Biochemist: The target is a DUF559 domain-containing protein from Stieleria neptunia: MLRNRRCRNQKFRREYPIAPYTVDFCCVDLKLIVEVDGKQLQTDEGRQYDQRRDQYLAEQGYQVVRIPGYEALRNPAAVRHQIEHAIDALL

The starting binder is a nanobody, numbered sequentially: QVQLVESGGGLVQAGGSLRLSCAASGRTNSIITMGWFRQAPGKERESVAAILVATGYTHYADSVKGRFTISRDNSKNTVYLQMNSLKPEDTAVYYCAATVRLRGGIFRNKRYWGQGTQVTVSS

Structure prediction before any mutation:
């Protein structure tokens, strides 16, 4: 979907390292992260891990758009529009 | 919470140059993007140029590439738009814009606008 692809002429890198974490997709120029959340349930442990990661990424200047995995498979056009909207809001 | 003040607009002959400035004040530490939009009479406001504060990445509309340059000074609160080789089609009100990260949610931003400065390019 975003692998080696441009969205609004912006390049996204797959499995991009932002130590100590790795993110699913990153537009480095805009510091925009796209995460495709799988079937990771909202457990207390999972939520706490995600909160720490999100805070760290925000402190490093990144913003994260999270997309449910089922949405990425079921409706890729809607997901593209969501990412385009995020890019447009930054630019 | 963020105030933007533009300056540098005016009347100029085609082929001429102008330099717009935009000073940001208030709670500026959450600004992630600064840039310029313009609106000609009867048209929708359009993006002209943007600069990402953290990375220095610049973006330009196709219609101004090679003629306009956005830059930010070392103090991080002022951006400039150098407009060269101006054309009558560049006539518009130019607005400074700043996109600010809001606290909370994963992706939440707000865009603030200046009052606008008129640029008129005569033939």
């Amino acid at each position: 979907m975003l692998r080696n692809r441009r969205c609004r002429n912006q390049k996204f890198r797959r499995e991009y390292p932002i130590a100590p974490y790795t993110v699913d997709f990153c537009c480095v120029d805009l510091k925009l992260i796209v995460e495709v959340d799988g079937k990771q349930l909202q457990t207390d442990e999972g939520r706490q891990y995600d909160q720490r990661r999100d805070q760290y990424l925000a402190e490093q200047g990144y913003q994260v758009v999270r997309i449910p995995g089922y949405e990425a498979l079921r409706n890729p056009a809607a997901v593209r529009h969501q990412i385009e909207h995020a890019i447009d809001a930054l630019l | 919470q963020v105030q933007l003040v533009e300056s540098g607009g005016g009347l100029v002959q085609a082929g001429g140059s102008l330099r717009l400035s935009c000073a940001a004040s208030g709670r500026t530490n959450s600004i992630i993007t600064m840039g310029w939009f313009r609106q000609a009479p009867g048209k929708e406001r359009e993006s002209v140029a943007a600069i990402l504060v953290a990375t220095g990445y610049t973006h330009y509309a196709d219609s101004v590439k090679g003629r306009f340059t956005i830059s930010r000074d070392n103090s991080k609160n002022t951006v400039y738009l150098q407009m060269n080789s101006l054309k009558p089609e560049d006539t518009a009100v130019y607005y400074c814009a700043a996109t600010v990260r809001l606290r909370g949610g994963i992706f939440r931003n707000k865009r603030y606008w200046g009052q606008g400065t008129q640029v008129t390019v005569s033939s």

How does it sit?

Structural biologist: CDR1 meets the target's Leu90 near its C-terminus, CDR2 covers Asp29 to Lys31 and Leu91, and CDR3 spans the Gln63 strand and neighbouring helices. Every structure and effect on binding here is a computed estimate, presumably reasonable but never measured. Each trial alters the best design so far, the parent.

Biochemist: What do Ala50→Pro and Phe107→Leu do in the first trial?

Structural biologist: The binder's Ala50 touches the target's Leu91, while Phe107 lies among the target's Leu32, Gln63, Val65, Ala86, Ala89 and Leu90. Predicted binding is sharply reduced, with no reliable placement. Proline may distort the backbone, or leucine may underfill that greasy patch.

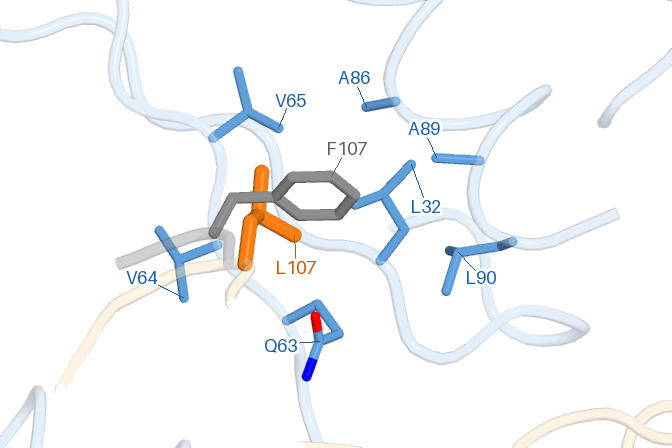
Phe107→Leu near the target's Leu32, Val65 and Leu90, with the old side chain gray, the new one orange and target residues blue. Here and below, any dashes link polar atoms that lie close in one sampled model; the text counts only contacts that most of the models share.

Biochemist: And Asn109→Val?

Structural biologist: Asn109 hydrogen-bonds to the target's Gln63. Predicted binding is essentially unchanged, so the parent stays. Valine only grazes Gln63 and Ala89, suggesting that bond is dispensable.

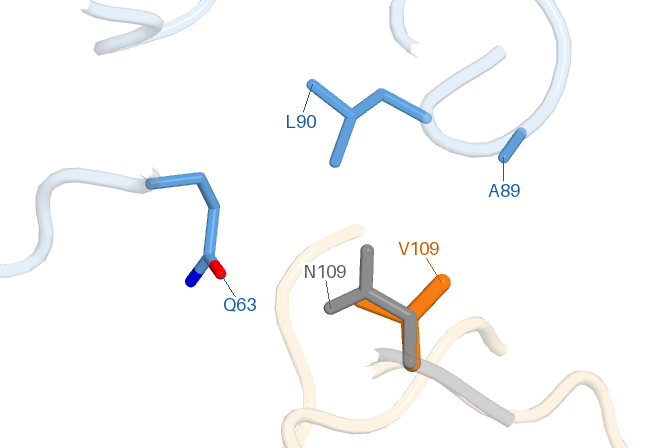
Asn109→Val beside the target's Gln63, Ala89 and Leu90.

Biochemist: What about Ile32→Ser, Arg101→Tyr and Ile106→Ser?

Structural biologist: Ile32 rests on the target's Leu90, and Ile106 on Val64 and Arg66. Arg101 touches Gln63 and bonds to the target backbone at Ala58, Gly61 and Tyr62. The variant scores far below the parent and has no trustworthy pose. Nonpolar surface and backbone bonding probably go together, so blame cannot be assigned.

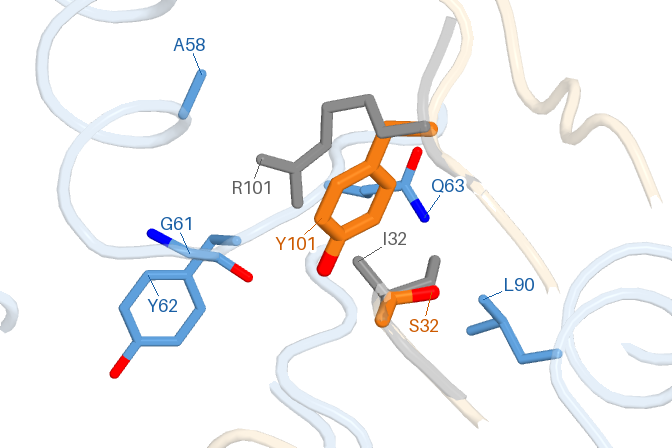
Arg101→Tyr and Ile32→Ser, overlaid on the parent's pose, with the target's Ala58, Tyr62 and Leu90.

Biochemist: Suppose Ile32→Ser comes with Phe107→His.

Structural biologist: Both original residues touch the target's Leu90, with Phe107 also covering the patch around Val65. Predicted binding is greatly reduced, and the docking is uncertain. Polar replacements plausibly suit these oily surfaces poorly.

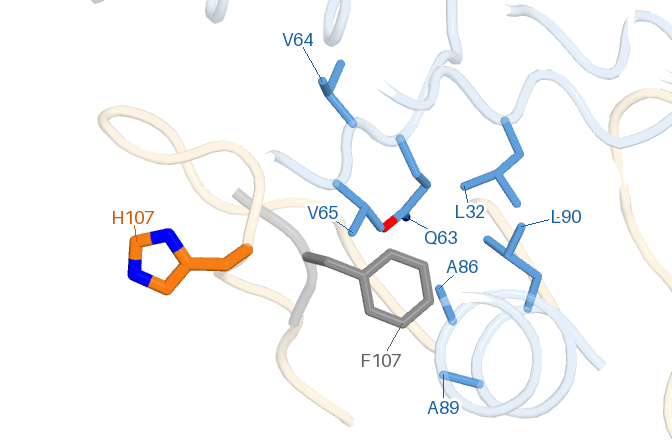
Phe107→His among the target's Leu32, Val65, Ala86 and Leu90.

Biochemist: How do Leu52→Arg and Ile106→Val fare?

Structural biologist: Leu52 leans on the target's Leu30, and Ile106 on Val64 and Arg66. The pair scores far below the parent, without a dependable pose. A charge against Leu30, near the target's Lys31, may be costly, though the shorter valine could contribute.

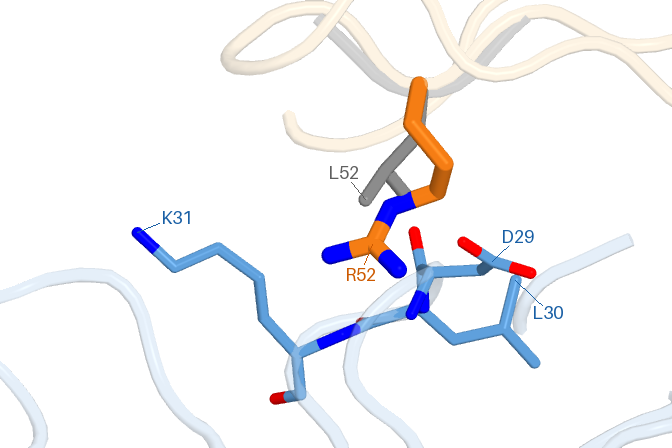
Leu52→Arg, overlaid on the parent's pose, by the target's Asp29, Leu30 and Lys31.

Biochemist: And Ile106→Tyr?

Structural biologist: Again, the isoleucine meets the target's Val64 and Arg66. Predicted binding is about unchanged, and the parent stands. Tyrosine keeps those contacts and hydrogen-bonds to Asp54 and Arg66, but the binder's Arg101 loses its bond to Ala58. The gain and loss may cancel.

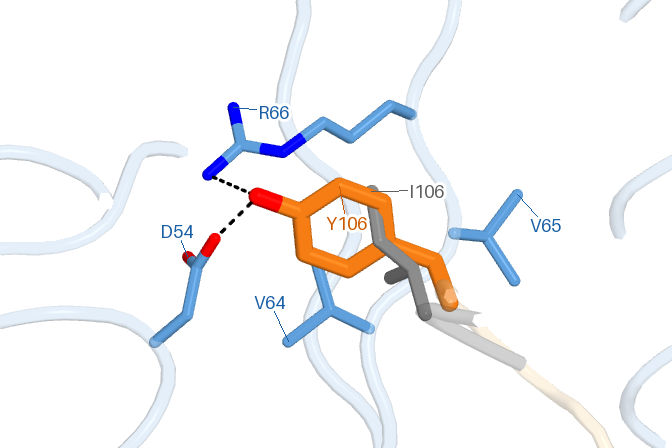
Ile106→Tyr with the target's Asp54, Val64 and Arg66.

Biochemist: What if Ile106→Tyr joins Leu52→Ile and Arg103→Ser?

Structural biologist: Besides Ile106 on the target's Val64 and Arg66, that involves Leu52 on Leu30, and Arg103, which has no lasting contact. Predicted binding is improved, making this the parent. Ile52 still meets Leu30, Ser103 stays free, and Tyr106 bonds as before. The binder's Arg111 gains a bond to the Leu91 backbone, while Arg101 loses its bond to Ala58. Since tyrosine alone is neutral, the benefit presumably needs one or both companions.

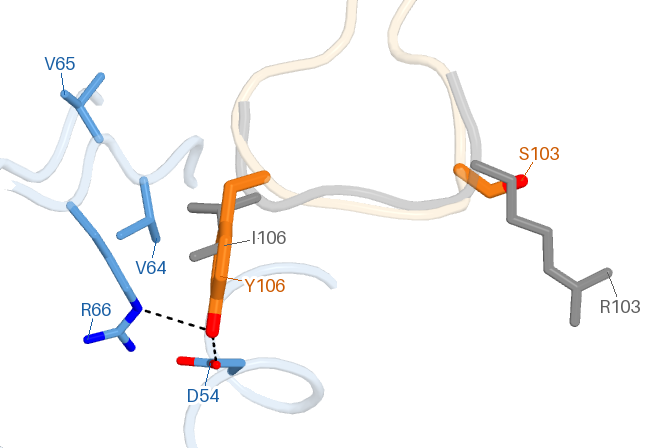
Ile106→Tyr and Arg103→Ser, with the target's Asp54, Val64 and Arg66.

Biochemist: Next, Thr33→Ile, Ile52→Thr and Thr55→Arg?

Structural biologist: Thr33 bonds to the target's Leu90 backbone, and Ile52 touches Leu30. Thr55 bonds to the Asp29 backbone and lies against Lys31. Predicted binding is heavily reduced, leaving no credible pose. Losing both hydroxyls could matter, as could thinner cover on Leu30 or arginine near Lys31.

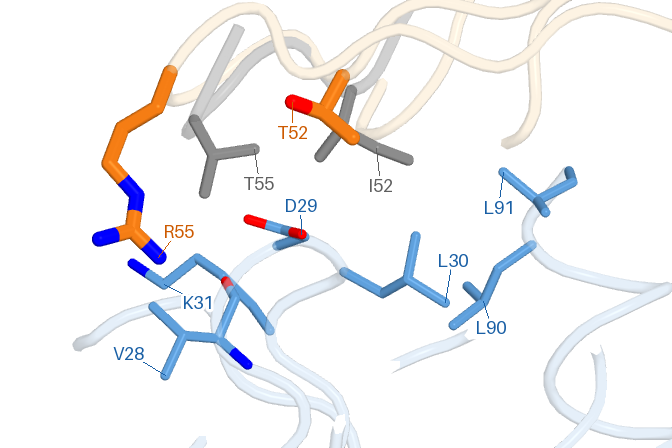
Thr55→Arg and Ile52→Thr, overlaid on the parent's pose, near the target's Asp29, Leu30 and Lys31.

Biochemist: What happens with Ala54→Ile and Asn109→Asp?

Structural biologist: The binder's Ala54 brushes the target's Lys31, and Asn109 bonds to Gln63. This scores far below the parent, with no settled placement. Valine was tolerated at 109, so the new charge or crowding by Ile54 seems likelier than a lost bond.

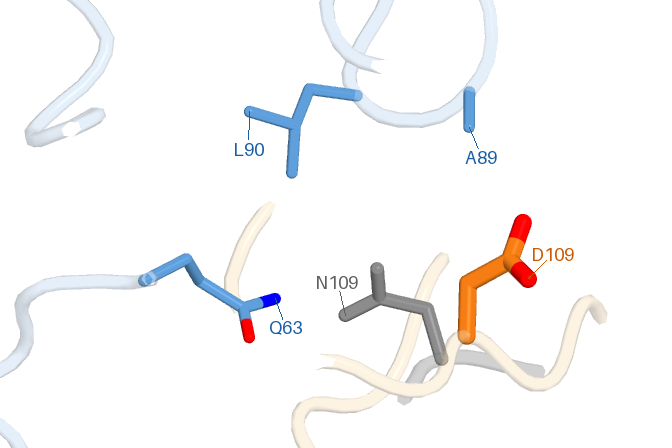
Asn109→Asp, overlaid on the parent's pose, near the target's Gln63, Ala89 and Leu90.

Biochemist: And Thr55→Gln, Arg101→Thr and Phe107→Ile?

Structural biologist: Thr55 bonds to the target's Asp29 backbone, Arg101 to Gln63 and the Tyr62 backbone, and Phe107 fills the patch around Val65. Predicted binding is much reduced, and no convincing pose emerges. Altered reach at the polar positions or loss of the broad ring could each be responsible.

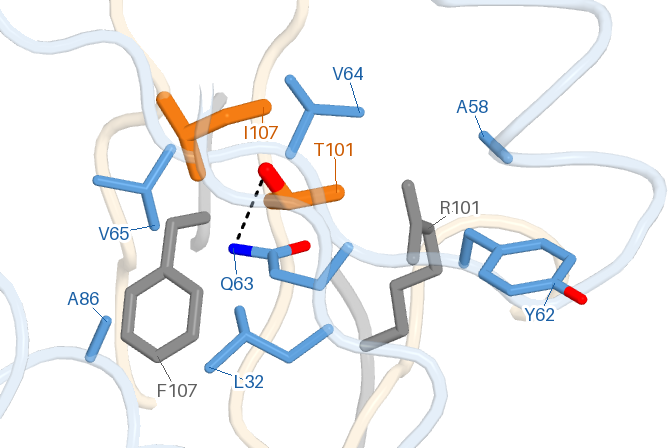
Phe107→Ile and Arg101→Thr with the target's Ala58, Tyr62, Gln63 and Val65.

Biochemist: How about His59→Phe, Arg101→Gln and Arg111→Leu?

Structural biologist: His59 touches the target's Leu91. Arg101 bonds to Tyr62 and Gln63, and Arg111 to the backbone of Ala89 and Leu91. The result scores far below the parent, its position unresolved. Removing the arginines probably weakens backbone bonding, and little can be concluded about Phe59.

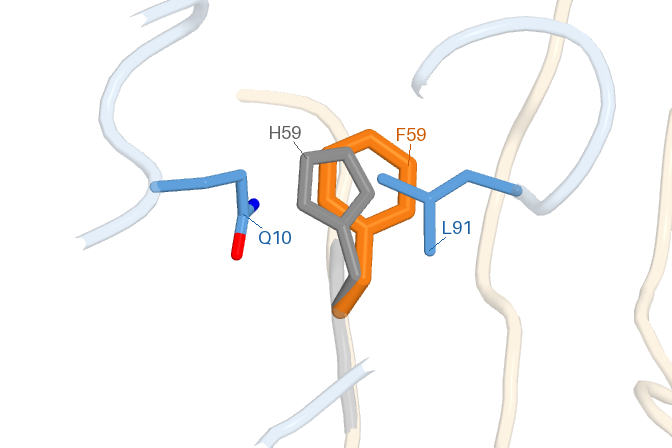
His59→Phe, overlaid on the parent's pose, beside the target's Gln10 and Leu91.

Biochemist: What do Thr33→Ser and Gly105→Thr do?

Structural biologist: Thr33 touches the target's Leu90 and bonds to its backbone, whereas Gly105 has no regular partner. This scores above the parent and replaces it. Ser33 keeps the bond without the packing, and Thr105 stays clear of the target. The binder's Ser47 and Thr99 gain backbone bonds to Leu91 and Ala89. Tyr106 reaches Gln55 but loses its Asp54 bond, and Tyr57 and Arg101 shed some packing. The binder may settle more snugly around the target's C-terminus, through either change or both.

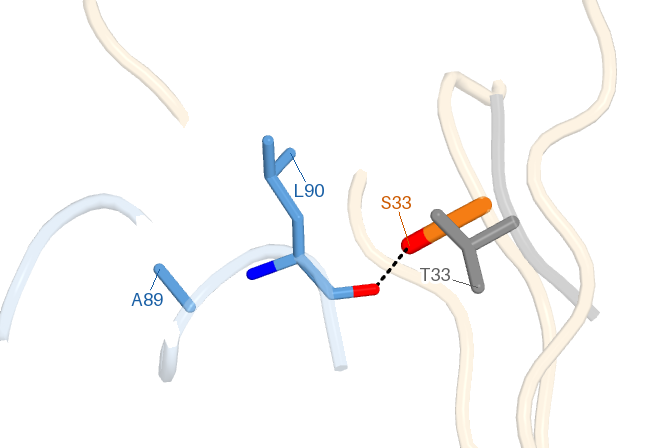
Thr33→Ser beside the target's Ala89 and Leu90.

Biochemist: And Ile32→Leu?

Structural biologist: In this parent, Ile32 rests against the target's Gln63. Predicted binding is improved, and the change is kept. Leucine touches both Gln63 and Leu90, perhaps because branching farther from the backbone lets it bridge them. The binder's Arg101 regains its Ala58 bond, and Phe107 picks up Leu57.

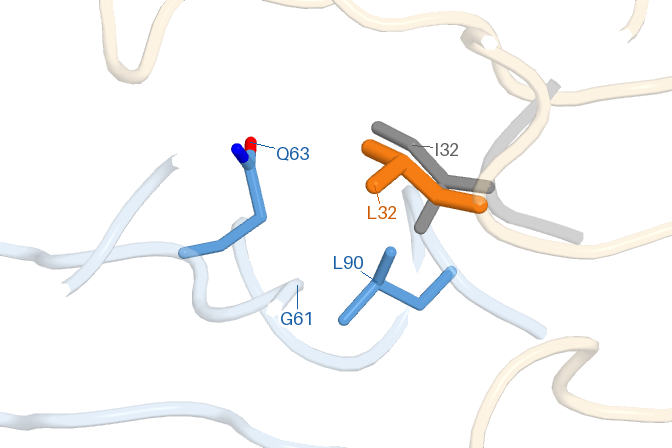
Ile32→Leu with the target's Gly61, Gln63 and Leu90.

Biochemist: What about Arg111→Leu by itself?

Structural biologist: Arg111 now bonds to the backbone of the target's Asp88 and Ala89. Predicted binding is drastically reduced, with no reliable pose. Exposed carbonyls at a helix's C-terminal end suit a positive hydrogen-bond donor, which leucine is not. This change alone might explain the earlier triple containing it.

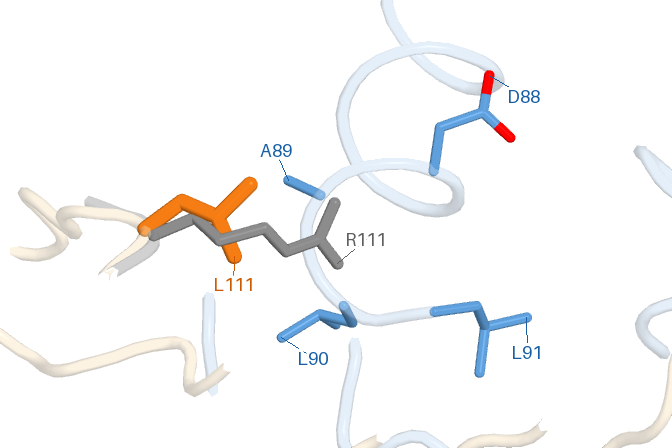
Arg111→Leu, overlaid on the parent's pose, by the target's Asp88 to Leu91.

Biochemist: And the binder's Leu32→Val?

Structural biologist: That leucine spans the target's Gln63 and Leu90. The variant scores below the parent. Valine only skims both, apparently too short for the gap. Among other shifts, Arg101 loses its Ala58 bond and Phe107 moves onto the target's Leu32 and Val65.

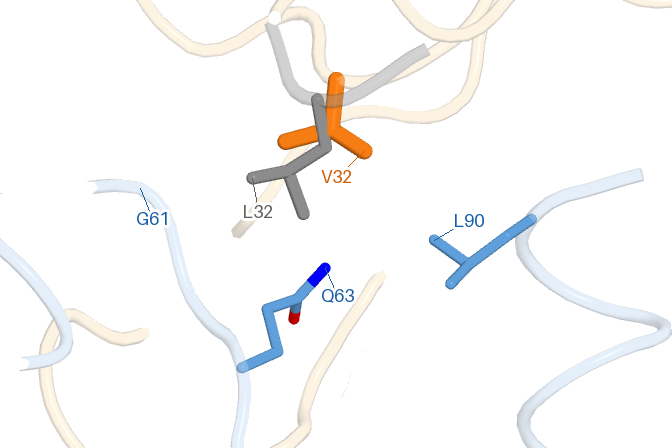
Leu32→Val near the target's Gly61, Gln63 and Leu90.

Biochemist: What of Leu32→Tyr, Tyr106→Ser and Phe107→Arg in the binder?

Structural biologist: Leu32 meets the target's Gln63 and Leu90, and Tyr106 lies on Asp54, Gln55 and Ala58. Phe107 now covers Asp54, Leu57, Ala58, Gln63 and Val64. Predicted binding is greatly reduced. Yet Tyr32 bonds to the Leu30 backbone, Ser106 bonds to Asp54 and Val64, and Arg107 forms a salt bridge with Asp54. These may not repay the lost aromatic packing, especially as Arg107 nears the like-charged Arg66, and the binder's Thr99 and Arg111 lose bonds to Ala89 and Asp88.

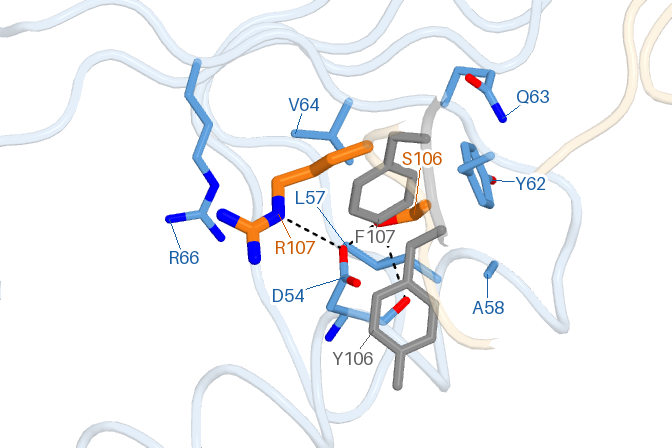
Phe107→Arg and Tyr106→Ser with the target's Asp54, Leu57, Val64 and Arg66.

Biochemist: And Arg101→Ser?

Structural biologist: Arg101 lies on the target's Ala58 and bonds to the backbone there and at Tyr62. Predicted binding is reduced. Serine merely brushes Gln63, probably lacking the reach for those bonds. The binder's Tyr106 also leaves Gln55 and Ala58, while Phe107 gains contacts around Val65.

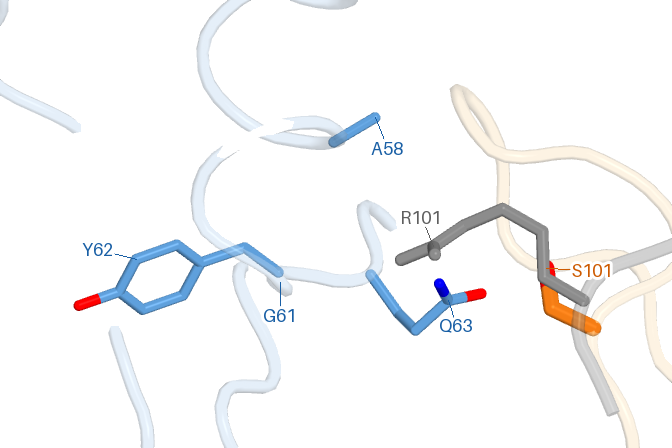
Arg101→Ser near the target's Ala58, Gly61, Tyr62 and Gln63.

Biochemist: Which design comes out best overall?

Structural biologist: The one carrying Ile32→Leu, Thr33→Ser, Leu52→Ile, Arg103→Ser, Gly105→Thr and Ile106→Tyr. It scores far above the start, with a confidently predicted interface.

Its sequence is: QVQLVESGGGLVQAGGSLRLSCAASGRTNSILSMGWFRQAPGKERESVAAIIVATGYTHYADSVKGRFTISRDNSKNTVYLQMNSLKPEDTAVYYCAATVRLSGTYFRNKRYWGQGTQVTVSS

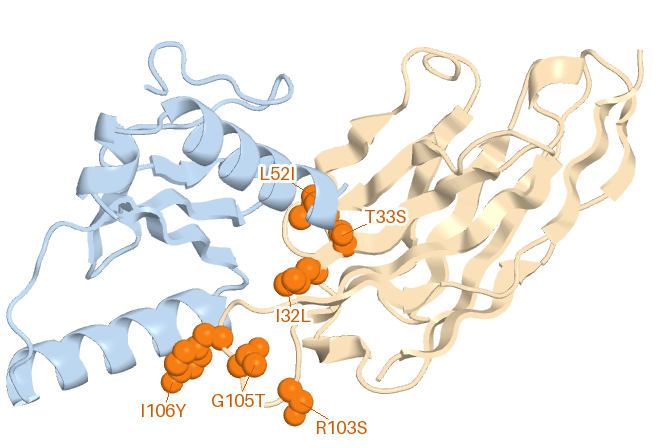
The final complex, with the target pale blue, the binder pale orange and side chains differing from the start as orange spheres.

Biochemist: So what does this target want from a binder?

Structural biologist: The predictions favor hydrogen bonds to its exposed backbone, flanked by well-fitted nonpolar side chains. Single changes support Arg111 at the helix end, Arg101 reaching Ala58 and Tyr62, and leucine at binder position 32, bridging Gln63 and Leu90.

Less directly, they favor an aromatic ring at 107, an aliphatic residue at 52 against Leu30, and small hydroxyl side chains at 33 and 55 for the backbone of Leu90 and Asp29. The binder's Ser47 and Thr99 add bonds near the target's C-terminus. Position 106 accepts isoleucine or tyrosine, and 109 tolerates valine.

Avoid replacing either arginine with something short or greasy, or shrinking position 32. On evidence from combined changes only, be wary of polar residues on the hydrophobic patches and positive charges near the target's Lys31 or Arg66.